# Mutating a minibinder against a Coniochaeta DUF3074 protein

The target was the DUF3074 domain-containing protein from Coniochaeta.

Target sequence: MSPKASPERDEIASIQHWSVYGQKGEPSARRIEPEEWEVKSFKRPASTKWKGSVPADQVLQLLNGFCPTVMEEKWFVYSDGPDAAGNAAIHMHRSWCGEKMVELRIKVPLEDGELANADARIKEIVWESDPTRWRWASEEFAKATAIEVCDWVMDVKLGISK

Starting binder: MDEEAYERIREALRELARENNREAYRKFNRLVVGLDREEAEAMAEQYAEEGDEEAASVLRFALL

Structure prediction before any mutation:
Amino acid sequence: MSPKASPERDEIASIQHWSVYGQKGEPSARRIEPEEWEVKSFKRPASTKWKGSVPADQVLQLLNGFCPTVMEEKWFVYSDGPDAAGNAAIHMHRSWCGEKMVELRIKVPLEDGELANADARIKEIVWESDPTRWRWASEEFAKATAIEVCDWVMDVKLGISK
Amino acid sequence: MDEEAYERIREALRELARENNREAYRKFNRLVVGLDREEAEAMAEQYAEEGDEEAASVLRFALL
């Protein structure tokens, strides 16, 4: 931990974190449907391959997504799939204006059309690159955002390797 | 934006301030999904200029 952190700096960092991620969420007990919120599509999508994992016991939580219940909850998340090949997409939106920020493309292991008890794999990240939608958009910030939304909002701990 | 939309958004912001729940939040979301950030910031400034601190405050909070 940096010895130069001060109470004022810590307070600013906490406000910035809360501003972006909002109130800490809990895993949804049900699959959130896209029709539960009004959302926008990407204005200018950018993408890159991204290797990572979703722990087996957290795949359902990720597919379930998250729907806000109070204004301090700042994210809306829903998923498509998995299809027969196990391809799924996780769509992450800011909740108040519905702006799409990140989409994770993952491979979910299936046995006889059902979730297998195995880790899912992250294949690709897509993010909003238009600065009118996301001022500091970058691959680095998109990945950091995906990690923190999964963790803070949905209690899903992505396994990201170097 | 027309005057009716502007006033409906004000009322949704006031409702959200008083009844912080999913229904009020989703109602607000439906009204503002068509706005970009610059439009929303300008709207918050205008509410404040008119003396509507409740609407201005909630909208600025949403924009943080």

Nothing here was measured: the structures and the effects on binding were all computed.

## N20->K/F61->Y

The binder's loop residue N20 lay against target V70 and M71, hydrogen-bonding to E72 and the M71 backbone, while F61 in helix 4 touched target W18, M71 and E72. By the model, this variant was far less likely to bind than the starting baseline. Y61 kept its neighbors and added target K74, but K20 only grazed V70. The lost asparagine bonds were the likelier cause, although neither mutation was tested alone.

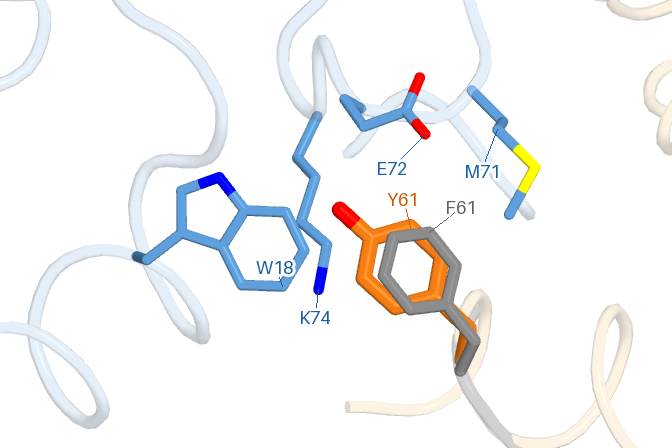
F61->Y beside target W18, M71, E72 and K74, with the old side chain gray, the new one orange and the target blue. Here and below, any dashes link polar atoms that lie close in one sampled model; the description keeps to bonds found in a majority of the models.

## F28->V/N29->Y

In binder helix 2, F28 rested on target W96, and N29 met target W37 and E38 while hydrogen-bonding to the E38 and S95 backbones. Predicted binding became far less likely. The variant could not be placed reliably on the target, leaving no contacts to explain the result.

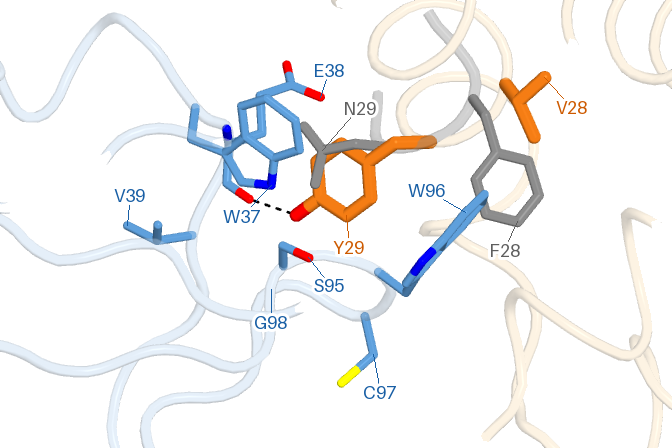
F28->V/N29->Y with target W37 to V39 and S95 to G98.

## N29->M/A40->I

This variant replaced the backbone-bonding N29 along with A40, which touched target W96 from helix 3. The model made it less likely to bind. M29 lay against target W37, S95 and W96 without hydrogen bonds, and I40 had no consistent partner. Either loss could have outweighed a new salt bridge from binder R30 to target E38.

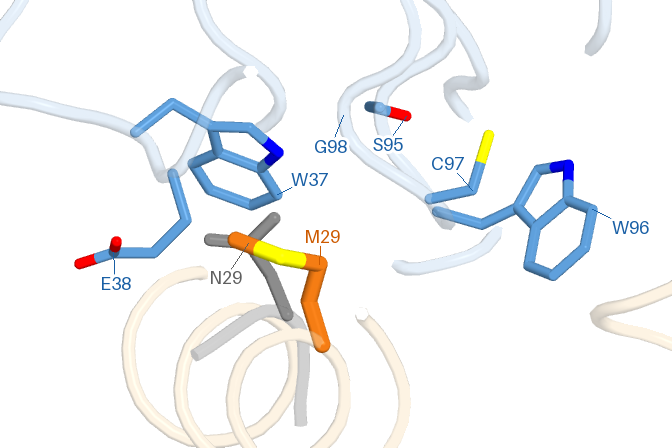
N29->M with target W37, E38, S95 and W96.

## R22->A/N29->M

N29->M returned with a mutation of R22, which reached target C67 and T69 from helix 2 and formed a salt bridge with E36. The pair was far less likely to bind, by the model. A22 retained only its contact and backbone bond with target T69, and M29 again made no hydrogen bonds, so the losses may have compounded.

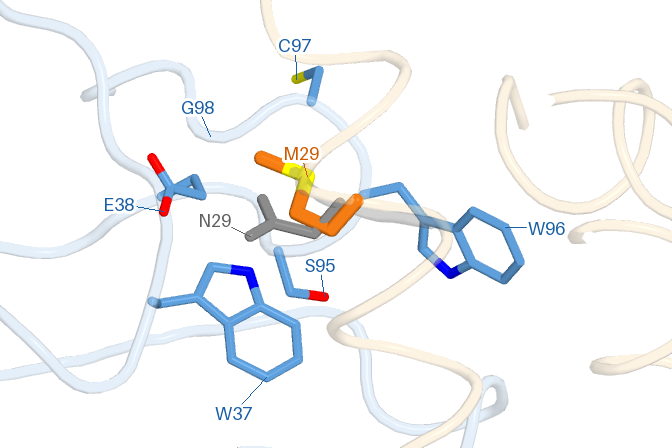
N29->M with target W37, E38, W96 and C97.

## N29->I/F61->L

Aliphatic side chains replaced N29, beside target W37 and E38, and F61, beside target W18, M71 and E72. Binding was far less likely in the model. L61 lost E72, and I29 stayed in contact but made no backbone bonds. As with M29, binder V33 lost target V39, suggesting that asparagine helped seat this end of helix 2.

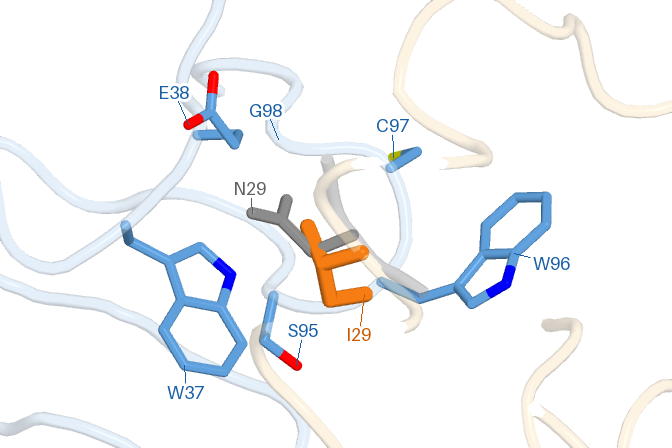
N29->I with target W37, E38, S95 and W96.

## L64->A

The binder's terminal L64 only brushed target S19, K74 and R94. With alanine there, the design was predicted more likely to bind and became the baseline. A64 brushed the same residues, so its contacts did not explain the gain.

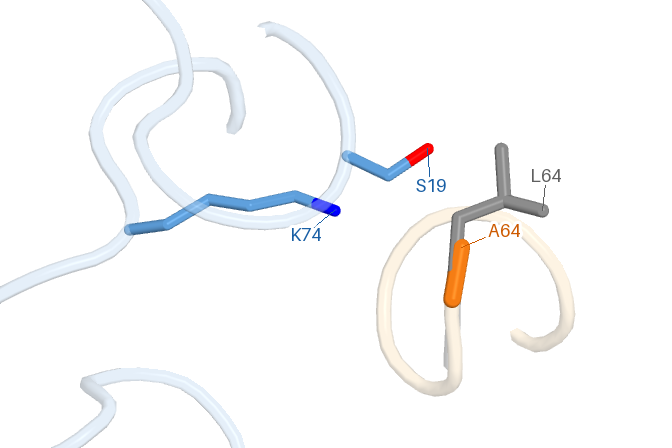
L64->A near target S19 and K74.

## A62->E

A62 in helix 4 sat against target W96. Glutamate left the design less likely to bind, by the model, even though it added contact with target M71 and a backbone hydrogen bond to W96. Partly burying a charge between those hydrophobic side chains probably cost more than the contacts returned.

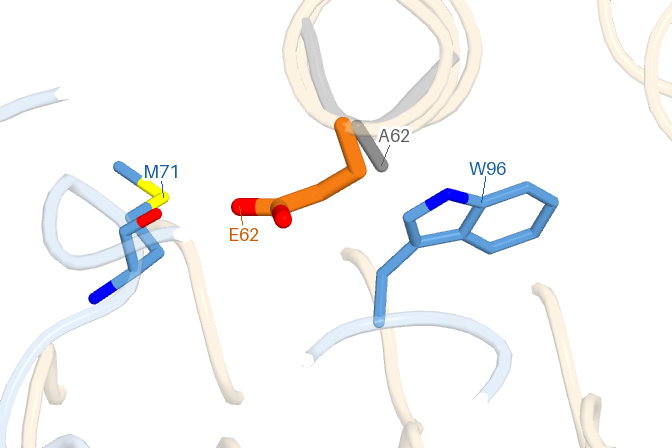
A62->E with target M71 and W96.

## R22->I/N29->R

In this baseline, binder R22 touched target C67 and T69 and bonded to the P68 backbone, while N29 held the target's E38 and S95 backbones. The computed chance of binding fell sharply. R29 kept those bonds and added one to target W96, but I22 lost C67 and P68, and binder R26 and V33 lost some packing. Arginine may have been too bulky at 29, though I22 could also have been responsible.

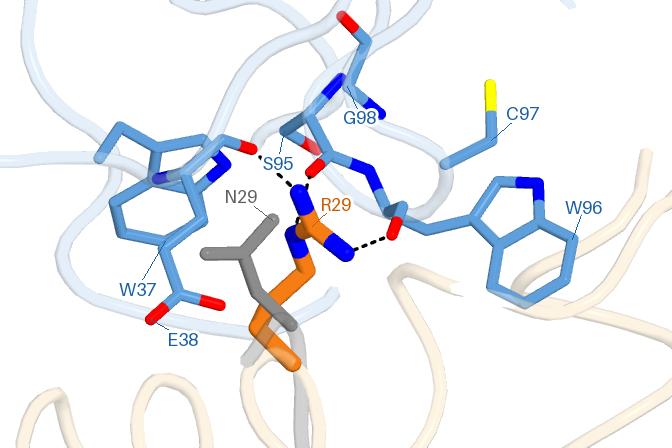
N29->R with target W37, E38, S95 and W96.

## F61->L

Binder F61 now contacted target W18, E72, K74 and W96. Leucine was about as likely to bind, by the model, and was not kept. It traded those contacts for target M71 and preserved the backbone bond to K74. The ring seemed dispensable, pointing to N29->I as the main liability in the earlier pair.

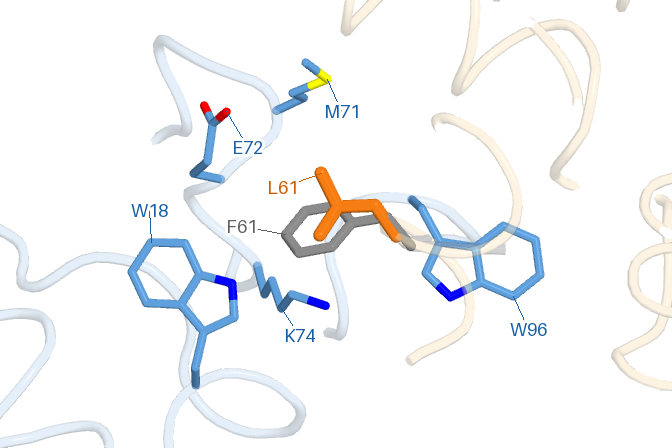
F61->L with target W18, M71, E72, K74 and W96.

## R30->K/A62->L

Binder R30 in helix 2 leaned on target E38, and A62 on target W96. The model found this variant more likely to bind, and both mutations joined the baseline. K30 kept E38, while L62 kept W96 and gained a backbone bond to it. Binder Y25 also switched a hydrogen bond from the target's E73 backbone to that of W96. Leucine plausibly suited the tryptophan better than glutamate had, but its contribution was not isolated.

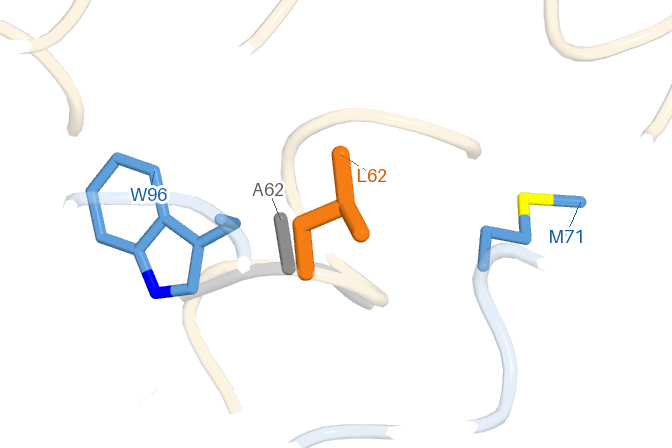
A62->L with target M71 and W96.

## Y25->F

Y25 in helix 2 nestled among target W37, P68, V70, M71, S95 and W96, hydrogen-bonding to S95 and the W96 backbone. Removing its hydroxyl left the predicted likelihood of binding essentially unchanged, and tyrosine stayed. F25 lost the bonds but kept every neighbor, suggesting that the ring did most of the work.

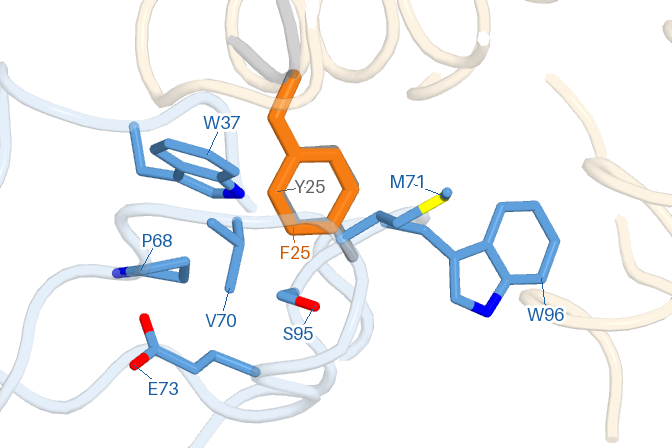
Y25->F among target W37, P68, V70, M71, S95 and W96.

## R22->V

Binder R22 touched target C67 and T69 and bonded to the P68 backbone, close to the like charge of target R30. Valine made binding less likely in the model. Only the T69 interactions survived, and binder R26 lost its bond to the target's E35 backbone. A short, branched side chain apparently gave up too much reach to profit from removing the repulsion.

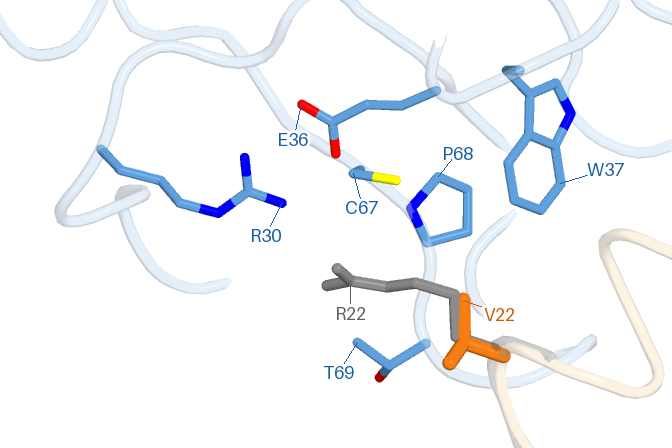
R22->V with target R30, C67, P68 and T69.

## R26->F

From helix 2, R26 lay along target E36 and W37 and hydrogen-bonded to the E35 and E36 backbones. By the model, the variant was about equally likely to bind, so the baseline stood. F26 kept the packing without the bonds, which therefore seemed to contribute little.

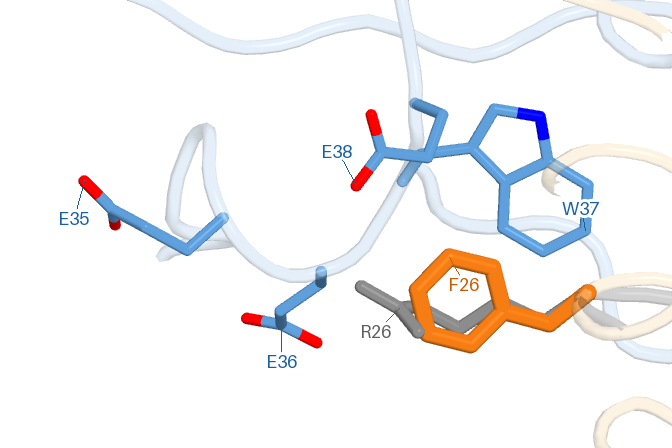
R26->F with target E35 to E38.

## Y25->F/R26->K

Binder Y25 and R26, both touching target W37 and hydrogen-bonding nearby, were next mutated together. Predicted binding was scarcely more or less likely, and neither mutation was adopted. Both new side chains packed as before without the hydrogen bonds, again suggesting that surface coverage mattered most here.

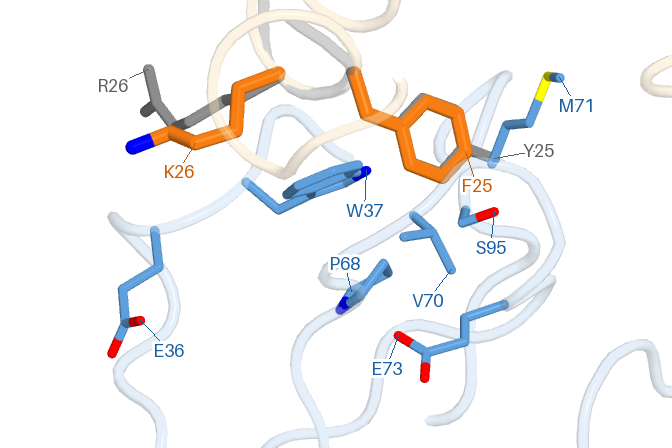
Y25->F/R26->K with target E36, W37, P68, V70, M71 and S95.

## A40->V/L63->M

A40 in helix 3 and L63 in helix 4 both touched target W96. This pair was more likely to bind, by the model, and was carried forward. V40 and M63 stayed on W96, and binder L62 gained target M71. The pocket around the tryptophan may have fitted more snugly, though neither mutation could be credited alone.

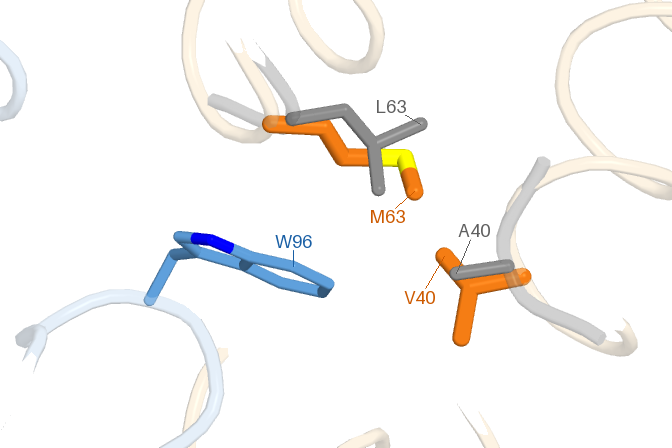
A40->V/L63->M around target W96.

## R37->Q

Binder R37 in helix 3 flanked target W96 and formed a salt bridge with E99. The modelled chance of binding hardly moved, and arginine remained. Q37 kept W96 and hydrogen-bonded to target E99 and the R133 backbone, perhaps compensating for the lost charge pair.

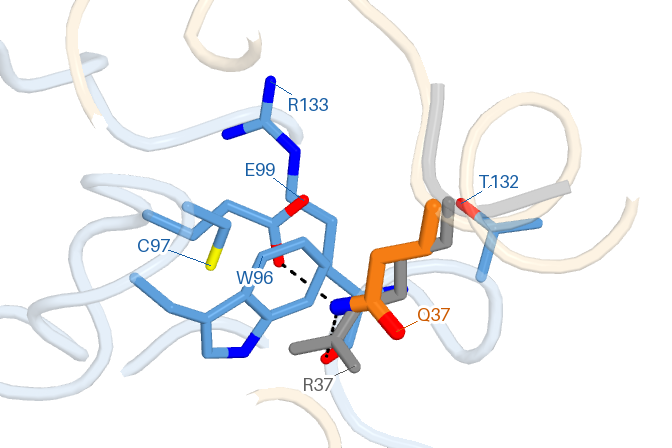
R37->Q with target W96, E99 and R133.

## V32->E

V32 in helix 2 was another neighbor of target W96. The model judged the glutamate variant less likely to bind. E32 touched target W96 and C97, but binder V33 and L35 lost their backbone bonds to target K40, and V33 lost target V39. A charge beside the tryptophan probably unsettled the end of the helix.

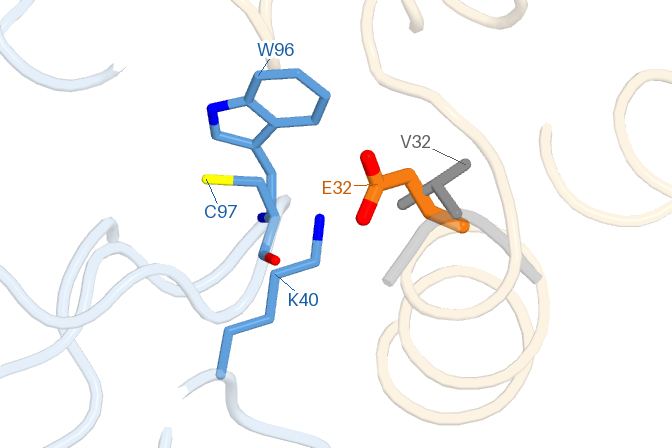
V32->E with target K40, W96 and C97.

## F28->W/R37->Q

Binder F28 and R37 both bordered target W96, with R37 also paired to E99. Mutating them together made predicted binding less likely. Q37 behaved as it had alone, whereas W28 only skimmed W96 and binder V32 lost it. Since R37->Q had been neutral, the larger ring at 28 was the probable misfit.

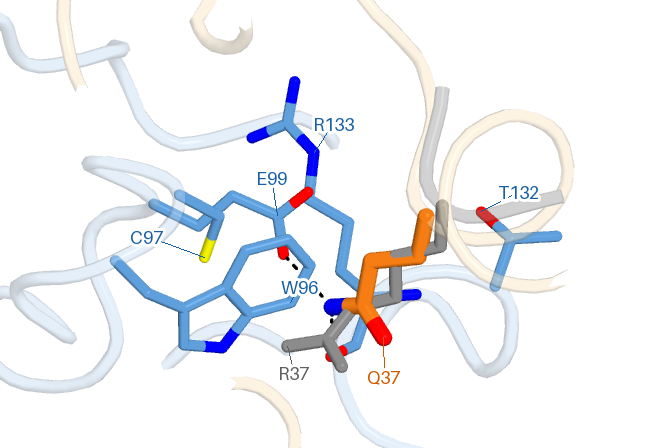
R37->Q with target W96, C97, E99 and R133.

## R22->Q

Binder R22 still touched target C67 and T69, near target R30. Glutamine was about as likely to bind, by the model, and the baseline was retained. Q22 lost C67 but kept the T69 interactions and bonded to the target's P68 backbone. Valine had not made that bond, so polar reach may have mattered more than charge.

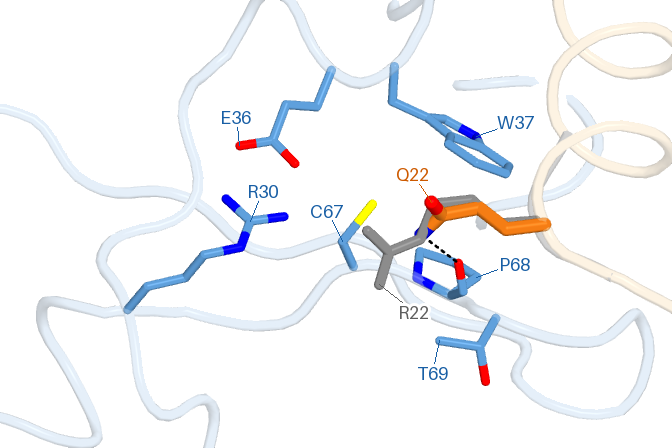
R22->Q with target R30, C67, P68 and T69.

## R30->K/A40->V/A62->L/L63->M/L64->A

The best design carried these mutations. By the model it was far more likely to bind than the start, and its interface was predicted with confidence.

Final sequence: MDEEAYERIREALRELARENNREAYRKFNKLVVGLDREEVEAMAEQYAEEGDEEAASVLRFLMA

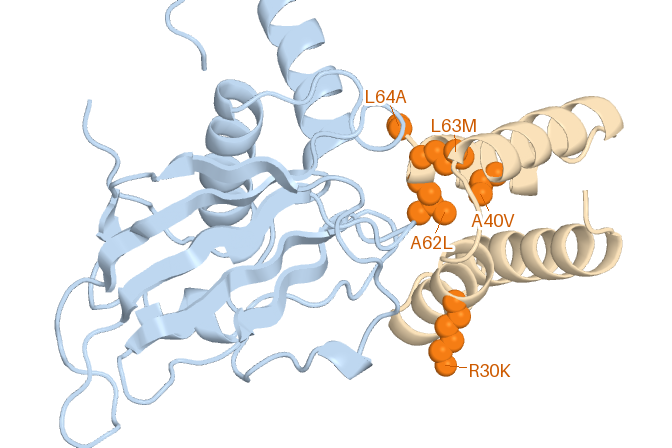
The final complex, with the target pale blue, the binder pale orange and the mutated side chains as orange spheres.

The predictions favored a close-fitting hydrophobic pocket around target W96, built from binder F28, V32, V40, L62 and M63, with arginine or glutamine at 37 reaching target E99. They argued against glutamate at 32 or 62, and probably against tryptophan at 28.

Elsewhere on the binder, they favored an aromatic ring at 25, a long polar side chain rather than valine at 22, and alanine over leucine at 64, while 26 and 61 tolerated the substitutions tried alone. They also favored keeping N20 and N29, whose compact amides bonded to the target's backbone. Every variant that replaced either was predicted less likely to bind, although each also carried a second mutation.